The binder covers a largely greasy patch of the target, made of strands and short helical stretches, with charged and polar residues among and around them. The target is a PTS EIIA type-1 domain-containing protein from the Terrabacteria group, part of the system bacteria use to take up sugars. Every structure and every outcome below was calculated, and none was measured in a laboratory.

Target sequence: MFHMFKKKTEDSTRVILATQSGEAFPLSAINDPAFAALGDGVCVLPTDGKVYAPVDGKVAAVAETGHALGIVSDDGAEFLIHIGVDTVELQGQGFKLHVTAGQTVKAGALLCEADLDLIRKSGFQPHTAVLLTNADEFEVEEIFAGEVRAGKDKLFSFRKK

Starting binder sequence: QWIPYENATKSEIRLFVKMYAVDPGKGFRQFLEKQSKEELELLLELLEDFLEEIEEDTEEDKLIKEMAKSLIEEIEEILEQ

Modelled complex:
Amino acid sequence: MFHMFKKKTEDSTRVILATQSGEAFPLSAINDPAFAALGDGVCVLPTDGKVYAPVDGKVAAVAETGHALGIVSDDGAEFLIHIGVDTVELQGQGFKLHVTAGQTVKAGALLCEADLDLIRKSGFQPHTAVLLTNADEFEVEEIFAGEVRAGKDKLFSFRKK
Amino acid sequence: QWIPYENATKSEIRLFVKMYAVDPGKGFRQFLEKQSKEELELLLELLEDFLEEIEEDTEEDKLIKEMAKSLIEEIEEILEQ
């Protein structure tokens, strides 16, 4: 009886870097079904408002309010970074963009700055969702929960299906 | 600009639609209302072309189509005001 060998997937395993310094949790910690419906990933409770690119890739979409960005990695994984919860309601207050749509970025490039004090004082939670959103083509393998340093520590790994 | 309107890839459009889907409330509507008529018309054309080209092979495809249709309806409402 012959068993089919699974294709070697460890060569396709990629790691994303932490987008903000803070503490990383499973995505379920946000407790918001809208995020869970769109992808898999983590949330970060940030200690610093600077937001960095998690992978080499292209800025595919940018909210001009500065609270959300989409990045496509060089291998076609689609990531959504959403800074805070309901922070679209701030209408750009407290956000400073450093990139535009179409721009190529390296992992660790500064994308945006968020005023965490303003977010909290306005009544919003500062948790940042970091989602892998094209689950038909890629899957999250491992989440590296706990304390993370932006641009230095692993946030989660993923692979092409 | 929000996405590269003239040559947006399917990935770029999907990500934009998903940005809308996590923020469908008043804040995103107000953001859309600040865009020019010309920009909204370009976005509408991109979304309509996107809907014609995507397949419905998976639950993710079905969800994305539903989100894109909802966004189209909102843009059309703004353009009619």
């Amino acid at each position: 009886m012959f068993h089919m060998f699974k294709k070697k997937t460890e060569d396709s395993t990629r790691v994303i870097l932490a987008t903000q310094s803070g503490e990383a949790f499973p995505l379920s910690a946000i407790n918001d079904p809208a995020f869970a419906a769109l992808g898999d990933g983590v949330c970060v409770l940030p200690t610093d408002g600077k937001v960095y690119a998690p992978v080499d890739g292209k800025v595919a979409a940018v909210a001009e309010t500065g609270h959300a960005l989409g990045i496509v990695s060089d291998d076609g994984a689609e990531f959504l970074i959403h800074i805070g919860v309901d922070t679209v309601e701030l209408q750009g207050q407290g956000f400073k963009l450093h990139v535009t749509a179409g721009q190529t970025v390296k992992a660790g490039a500064l994308l945006c700055e968020a005023d965490l004090d303003l977010i909290r004082k306005s009544g919003f939670q500062p948790h940042t969702a970091v989602l892998l959103t094209n689950a038909d083509e890629f899957e999250v393998e491992e989440i590296f929960a706990g304390e993370v340093r932006a641009g230095k520590d692993k946030l989660f790994s993923f692979r092409k299906k | 600009q929000w996405i590269p309107y003239e040559n947006a890839t399917k990935s770029e459009i999907r990500l934009f639609v998903k940005m809308y889907a996590v923020d469908p409330g008043k804040g995103f509507r107000q953001f859309l209302e600040k865009q020019s008529k010309e920009e909204l018309e370009l976005l509408l054309e991109l979304l309509e072309d996107f809907l014609e080209e995507i397949e419905e092979d998976t639950e993710e495809d079905k969800l994305i189509k539903e989100m894109a249709k909802s966004l189209i309806e909102e843009i059309e409402e703004i353009l009619e005001q």

The binder's first helix lies at the centre. Its Leu15, Met19 and Val22 pack on target residues such as Gly70, Leu69, Leu80 and Phe35, while its Arg14 forms a salt bridge with the target's Glu78. Each mutant below is compared with the parent sequence, meaning the best design so far. A mutant that comes out ahead becomes the next parent; otherwise the parent stays.

## Mutant 1: positions 23 and 27

Problem: Valine takes the place of Asp23, in the loop after helix 1, and asparagine that of Gly27, at helix 2. Asp23 hydrogen-bonds to the target's His67 and His82 and packs on His82 and Val88. Gly27 uses its backbone to hydrogen-bond to Glu89 and Gln91. How does the mutant compare?

Solution: It comes out far behind in the prediction. Val23 only grazes His67 and Val88, and Asn27 has little contact with Val88 and Gln91; all the hydrogen bonds listed are gone. Probably valine, having no polar group, cannot replace aspartate beside two histidines, though the two changes are not separated.

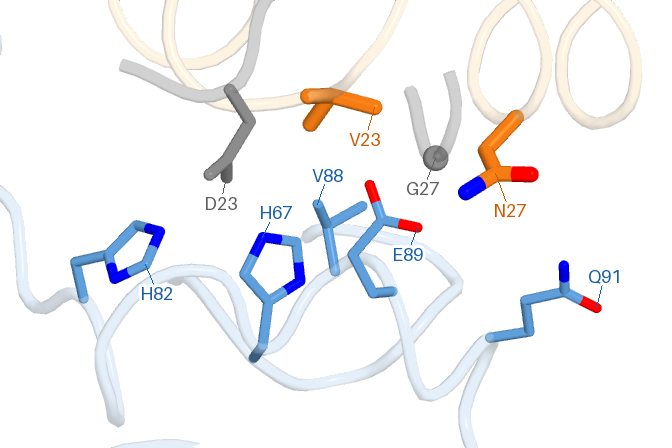
Valine in place of Asp23 and asparagine in place of Gly27 (old side chains gray, new ones orange), near the target's His67, His82, Val88, Glu89 and Gln91 (blue). Here and below, any dashes link polar atoms that lie close in one sampled model; a bond that most other predictions lack is treated as absent in the text.

## Mutant 2: positions 15 and 26

Problem: Glutamine replaces Leu15, mid-helix 1, which packs on the target's Gly70 and Glu78. Methionine replaces Lys26, in helix 2, which has only slight contact with Glu89. What does the prediction say?

Solution: This mutant falls far behind the parent sequence. Gln15 packs on Ala60 and hydrogen-bonds to the backbone of Ile71 and Phe79, yet Met19 no longer packs on Leu80. Met26 touches Glu89 as lightly as lysine did. A likely reason is that a polar side chain suits this greasy stretch poorly, even with new hydrogen bonds.

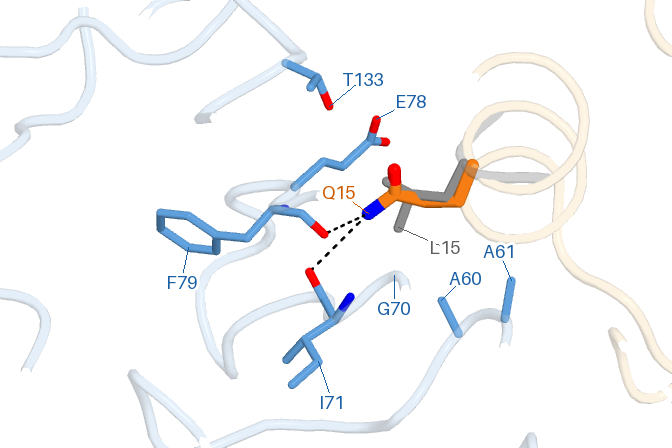
Glutamine in place of Leu15, with the target's Ala60, Ala61, Gly70, Ile71, Glu78, Phe79 and Thr133.

## Mutant 3: positions 1, 12 and 31

Problem: Three changes come together. Tryptophan replaces Gln1, in the opening loop, which lightly touches the target's Glu64 and Ala101. Isoleucine replaces Glu12, in helix 1, which forms a salt bridge with Lys58 and packs on Ala60. Histidine replaces Phe31, in helix 2, which packs on Glu64. Is the mutant ahead or behind?

Solution: Far behind. Trp1 gains packing on Ala63 and His67, but Ile12 merely brushes Ala60 and His31 makes faint contact with Thr65 and Gln91. Arg14 also loses its salt bridge with Glu78. The loss of charge pairing with Lys58 may contribute, since isoleucine is uncharged; the shares of the three changes remain unknown.

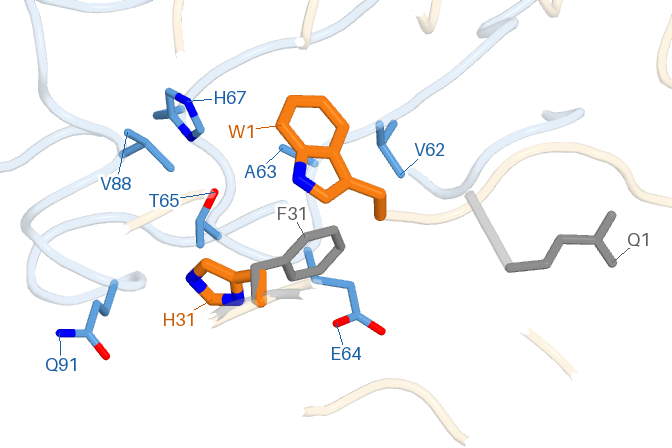
Tryptophan in place of Gln1 and histidine in place of Phe31, with the old binder laid onto the new pose, near the target's Val62, Ala63, Glu64, Thr65, His67, Val88 and Gln91.

## Mutant 4: positions 16 and 19

Problem: Both changes sit in helix 1. Tyrosine replaces Phe16, which slightly touches the target's Ala61. Glutamine replaces Met19, which packs on Ala61, Val62, Ala63, Ala68, Leu69 and Leu80. Where does this leave the design?

Solution: The prediction puts it far behind. Tyr16 now packs on Ala61, but Gln19 keeps only Ala63 and Ala68. Nearby, Trp2 loses its backbone pairing with Val62. The likeliest weak point is glutamine, whose polar end fits a greasy pocket less well than methionine does.

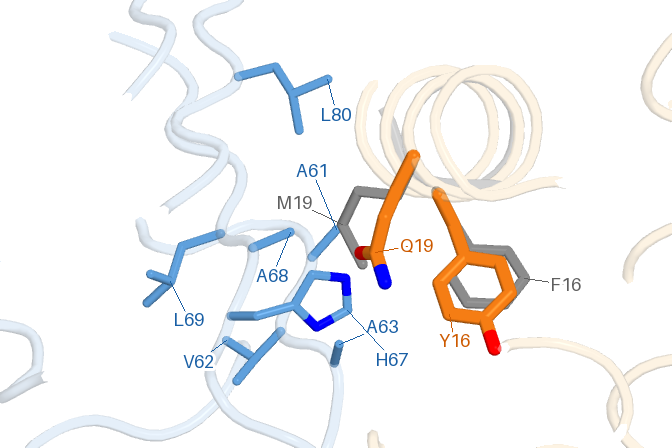
Glutamine in place of Met19 and tyrosine in place of Phe16, with the target's Ala61, Val62, Ala63, His67, Ala68, Leu69 and Leu80.

## Mutant 5: positions 15, 23 and 27

Problem: Asparagine replaces both Leu15 and Asp23, and arginine replaces Gly27. In the parent sequence, Leu15 packs on the target's Gly70 and Glu78, Asp23 hydrogen-bonds to His67 and His82, and Gly27 offers backbone hydrogen bonds to Glu89 and Gln91. What becomes of the interface?

Solution: The mutant comes out far behind, and the model does not settle on a trustworthy placement for the binder. No new contacts can therefore be read. Swapping greasy Leu15 for a polar residue may hurt here too, but three changes at once leave the cause open.

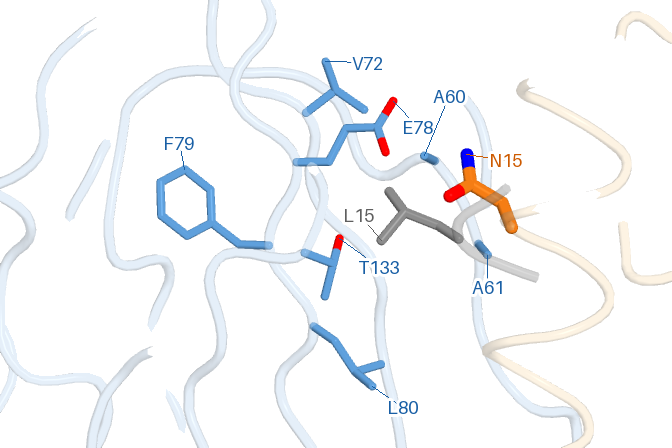
Asparagine in place of Leu15, with the target's Ala60, Ala61, Val72, Glu78, Phe79, Leu80 and Thr133.

## Mutant 6: positions 16, 28 and 61

Problem: Glutamine replaces Phe16, which lightly touches the target's Ala61. Tryptophan replaces Phe28, in helix 2, which has slight contact with Val88. Methionine replaces Asp61, in helix 4, whose negative charge lies close to that of Asp136. Does the trio help?

Solution: It comes out behind, though not by the widest of margins. Gln16 packs on Ala61, Trp28 packs on Ala63 and Val88, and Met61 barely meets Asp136. However, the binder's Glu56 now brings a like charge near Asp136, and both Trp2's backbone pairing with Val62 and Ile3's packing on Ala61 disappear. Perhaps the bulkier tryptophan costs more than its contacts return.

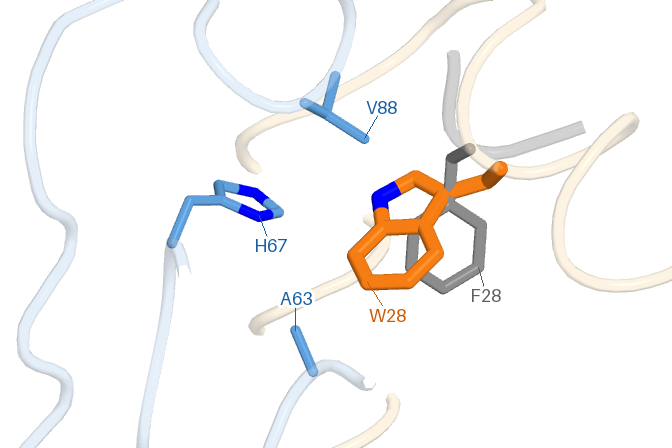
Tryptophan in place of Phe28, with the target's Ala63, His67 and Val88.

## Mutant 7: positions 2 and 26

Problem: Phenylalanine replaces Trp2, in the opening loop, which pairs backbone to backbone with the target's Val62 and packs on Glu64. Methionine replaces Lys26, which slightly touches Glu89. Which way does the prediction lean?

Solution: Neither way; the mutant is about level, and the parent sequence stays. Phe2 keeps the pairing with Val62 and packs on Ala63, while Met26 has no lasting contact. One large aromatic side chain standing in for another probably changes little. The result also suggests that methionine at 26 was not the main fault in mutant 2.

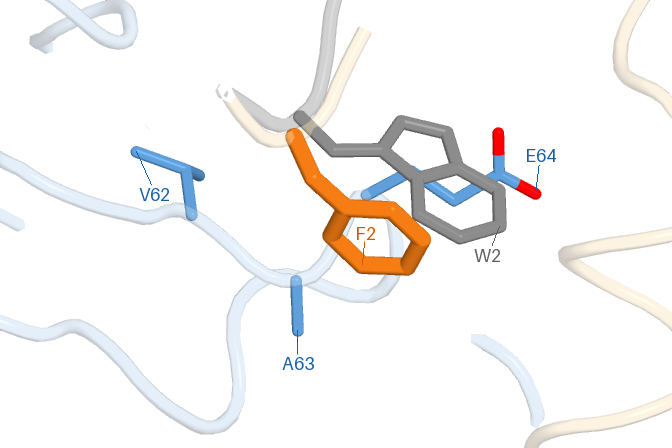
Phenylalanine in place of Trp2, with the target's Val62, Ala63 and Glu64.

## Mutant 8: positions 2 and 11

Problem: Methionine replaces Trp2, which pairs with the backbone of the target's Val62 and packs on Glu64. Alanine replaces Ser11, early in helix 1, which hydrogen-bonds to Glu78 and packs on it. What is the verdict?

Solution: The mutant comes out ahead, so Met2 and Ala11 are carried forward. Met2 keeps both of tryptophan's contacts; Ala11 still packs on Glu78 but gives up the hydrogen bond. Elsewhere, Phe16 now packs on Ala61 and Val22 on Ala34. These contacts do not fully explain the gain, nor show which change earns it.

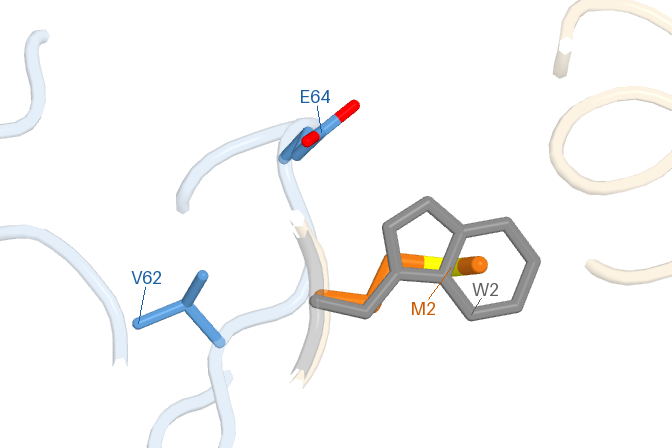
Methionine in place of Trp2, with the target's Val62 and Glu64.

## Mutant 9: positions 22 and 60

Problem: Isoleucine replaces Val22, late in helix 1, which packs on the target's Ala34, Phe35 and Leu38. Arginine replaces Glu60, in helix 4, which hydrogen-bonds to the backbone of Asp136 and packs on that residue, with two negative charges close together. How does the pair fare?

Solution: It comes out ahead, and Ile22 and Arg60 join the parent sequence. Ile22 keeps its contacts and adds His82. Arg60 turns to new partners: a salt bridge with Asp40, hydrogen bonds to the backbone of Ala36 and Ala37, and packing on Leu38 and Gly39. A positive charge probably suits this acidic neighbourhood better, though isoleucine may share the credit.

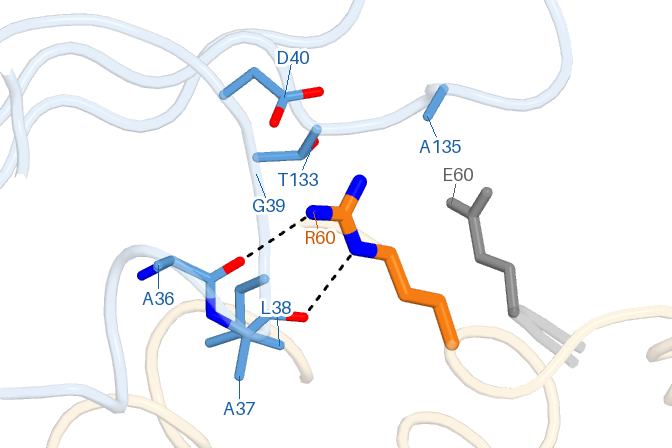
Arginine in place of Glu60, with the target's Ala36, Ala37, Leu38, Gly39, Asp40, Thr133 and Ala135.

## Mutant 10: positions 3, 4 and 15

Problem: Leucine replaces Ile3, which packs on the target's Ala61. Alanine replaces Pro4, which packs on Ala101 and Gly102, and also Leu15, which packs on Gly70 and Glu78. What happens to the prediction?

Solution: It drops far behind. Leu3 still packs on Ala61, but Ala4 only skims Ala101 and Gly102, and Ala15 only skims Ala60, Ala61 and Gly70. Met19 loses Leu80 as well. Alanine is probably too small to fill leucine's place, although the change at Pro4 may matter too.

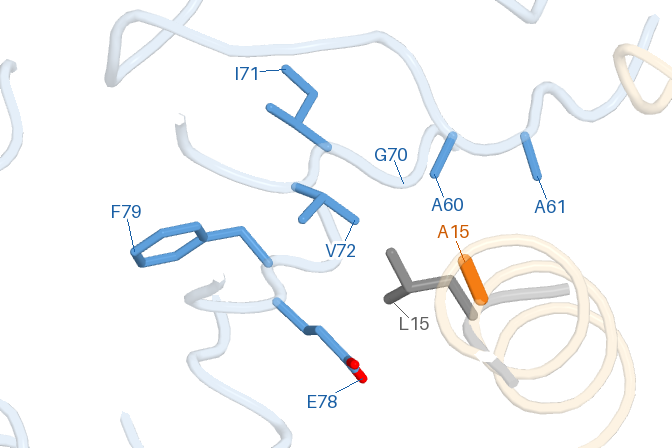
Alanine in place of Leu15, with the target's Ala60, Ala61, Gly70, Ile71, Val72, Glu78 and Phe79.

## Mutant 11: positions 1 and 5

Problem: Serine replaces Gln1, whose backbone hydrogen-bonds to the target's Glu64 and whose side chain hydrogen-bonds to the backbone of Ala101 and packs there. Proline replaces Tyr5, a loop residue with no steady target contact. Does the design hold up?

Solution: No, it lands far behind the parent sequence. Ser1 has only faint contact with Val62 and Ala101, and Pro5 touches nothing steadily. Ile3 and Pro4 lose their packing too. Serine is shorter than glutamine and probably reaches less of the target, but proline's part cannot be ruled out.

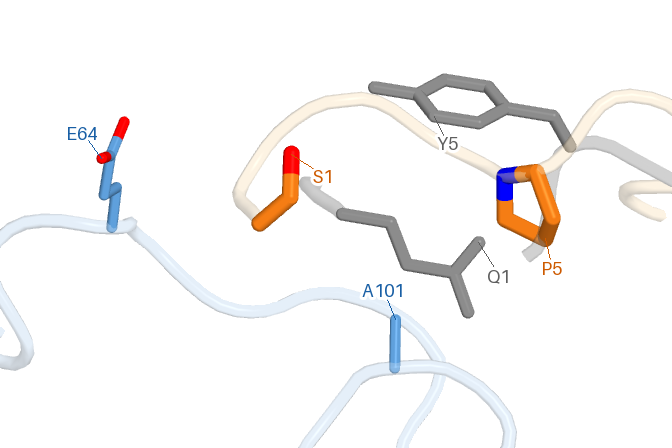
Serine in place of Gln1 and proline in place of Tyr5, with the target's Glu64 and Ala101.

## Mutant 12: positions 2 and 58

Problem: Phenylalanine replaces Met2, which pairs with the backbone of the target's Val62. Valine replaces Thr58, in the loop before helix 4, which slightly touches Asp136. Is this an advance?

Solution: The mutant comes out far behind. Phe2 keeps the pairing and adds packing on Ala63, whereas Val58 has no steady contact. Gln1 loses its hydrogen bond to the backbone of Ala101, and Pro4 its packing on Gly102. Such modest shifts do not account for so large a drop.

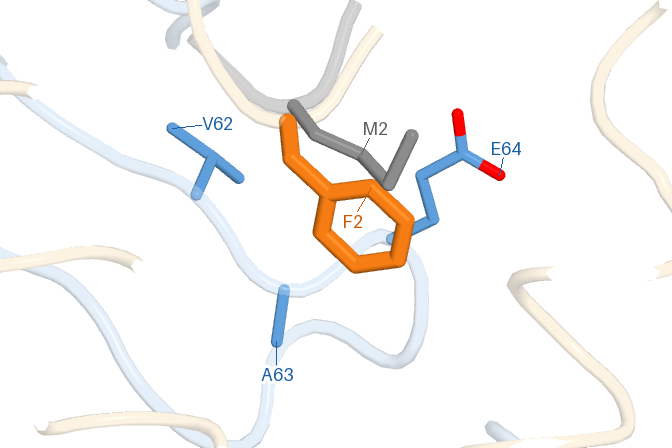
Phenylalanine in place of Met2, with the target's Val62, Ala63 and Glu64.

## Mutant 13: positions 2 and 11

Problem: Valine replaces Met2, which pairs with the backbone of the target's Val62, and threonine replaces Ala11, which packs on Glu78. What does the model make of it?

Solution: Far behind again. Val2 keeps the pairing and packs on Val62 and Ala63; Thr11 gains a hydrogen bond to Glu78. Yet Gln1 and Pro4 lose contacts around Ala101 and Gly102. The local gains do not explain the result, and a hydrogen bond at position 11 evidently does not guarantee a better prediction.

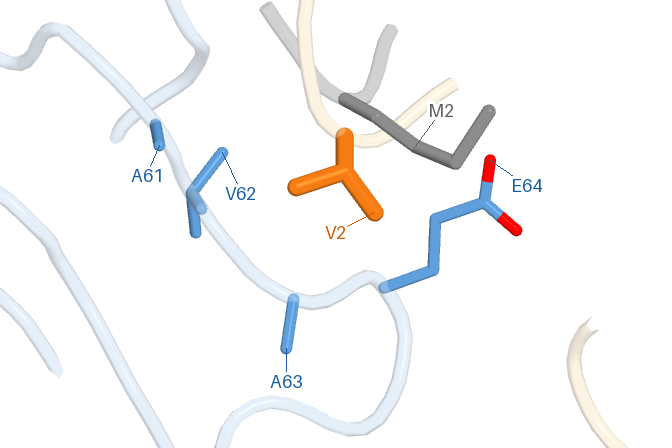
Valine in place of Met2, with the target's Ala61, Val62, Ala63 and Glu64.

## Mutant 14: positions 34 and 35

Problem: Glutamine replaces Lys34, at the end of helix 2, which hydrogen-bonds to the target's Gln91. Arginine replaces Gln35, in the following loop, which lightly touches Glu64. Does the exchange pay?

Solution: It does not; the mutant is far behind in the prediction. Arg35 forms a salt bridge with Glu64, as opposite charges would favor, but Gln34 has no steady contact and Gln1 loses both its hydrogen bonds. The new salt bridge evidently does not offset the rest, and the contacts leave the exact cause open.

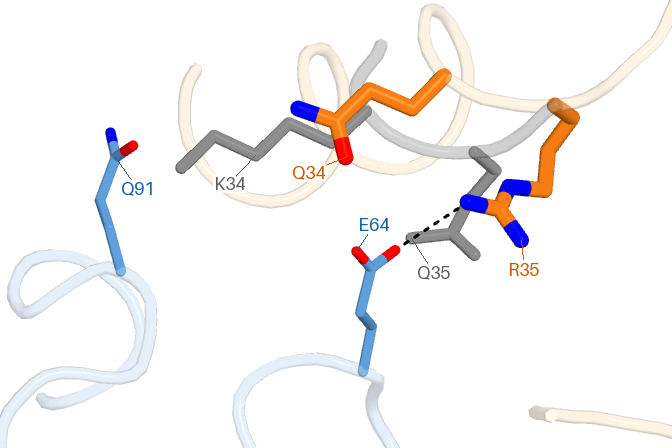
Arginine in place of Gln35 and glutamine in place of Lys34, with the target's Glu64 and Gln91.

## Mutant 15: positions 16, 18 and 31

Problem: Valine replaces Phe16, which packs on the target's Ala61, and Lys18, which forms a salt bridge with Glu78 and hydrogen-bonds to Thr133 while packing on it. Isoleucine replaces Phe31, which packs on Ala63, Glu64 and Thr65. Where does the mutant finish?

Solution: It comes out ahead, and all three changes are kept. Val16 hardly meets Ala61, Val18 packs on Leu38 and Thr133, and Ile31 packs on Thr65. Leu15 now also reaches Leu80. Greasy valine probably suits Leu38 well enough to make up for lysine's lost polar contacts, but the three changes share the credit.

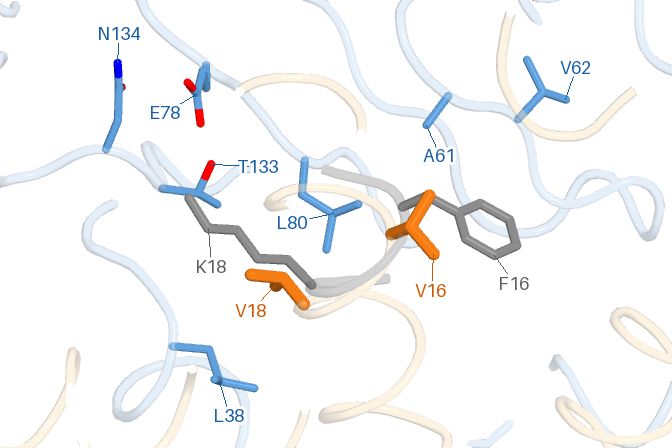
Valine in place of Lys18 and of Phe16, with the target's Leu38, Ala61, Val62, Glu78, Leu80, Thr133 and Asn134.

## The best design

Mutant 15 is the best design overall, and it comes out far ahead of the starting sequence in the prediction. It carries Met2, Ala11, Val16, Val18, Ile22, Ile31 and Arg60.

Final binder sequence: QMIPYENATKAEIRLVVVMYAIDPGKGFRQILEKQSKEELELLLELLEDFLEEIEEDTERDKLIKEMAKSLIEEIEEILEQ

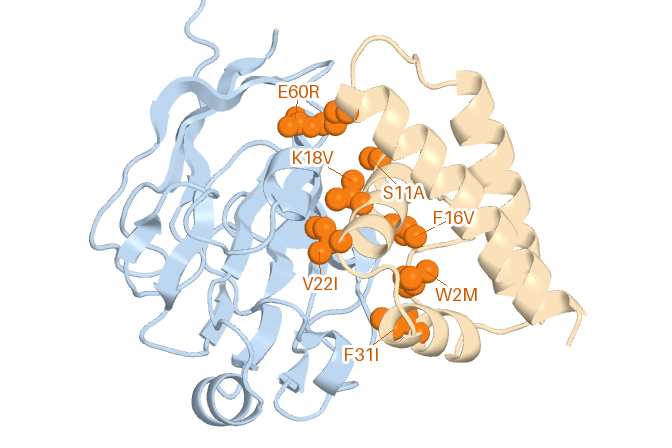
The whole final complex, with the target in pale blue, the binder in pale orange, and side chains that differ from the start as orange spheres.

## What this target wants from a binder

The predictions favor a greasy ridge along helix 1. Leucine at 15 looks important: glutamine, asparagine and alanine there all came with large drops, though always beside other changes. Methionine at 19 covers the widest patch, and glutamine lost much of it. Valine at 18 and isoleucine at 22 both belong to improved designs.

Around that ridge, polar groups need particular partners. Aspartate at 23 faces His67 and His82, and both replacements fell far behind, each time with Gly27 changed too. Arginine at 60 meets Asp40, where glutamate had sat close to Asp136. Arg14 keeps its salt bridge with Glu78 in the final model.

In the opening loop, glutamine at 1 and methionine at 2 are the favored choices, although every test there was combined with another change. The backbone pairing of residue 2 with Val62 survives several side chains, so it cannot by itself explain their different outcomes.

What to avoid, then, is a polar or undersized side chain in the greasy centre, and trust in a single new hydrogen bond or salt bridge while contacts elsewhere slip away.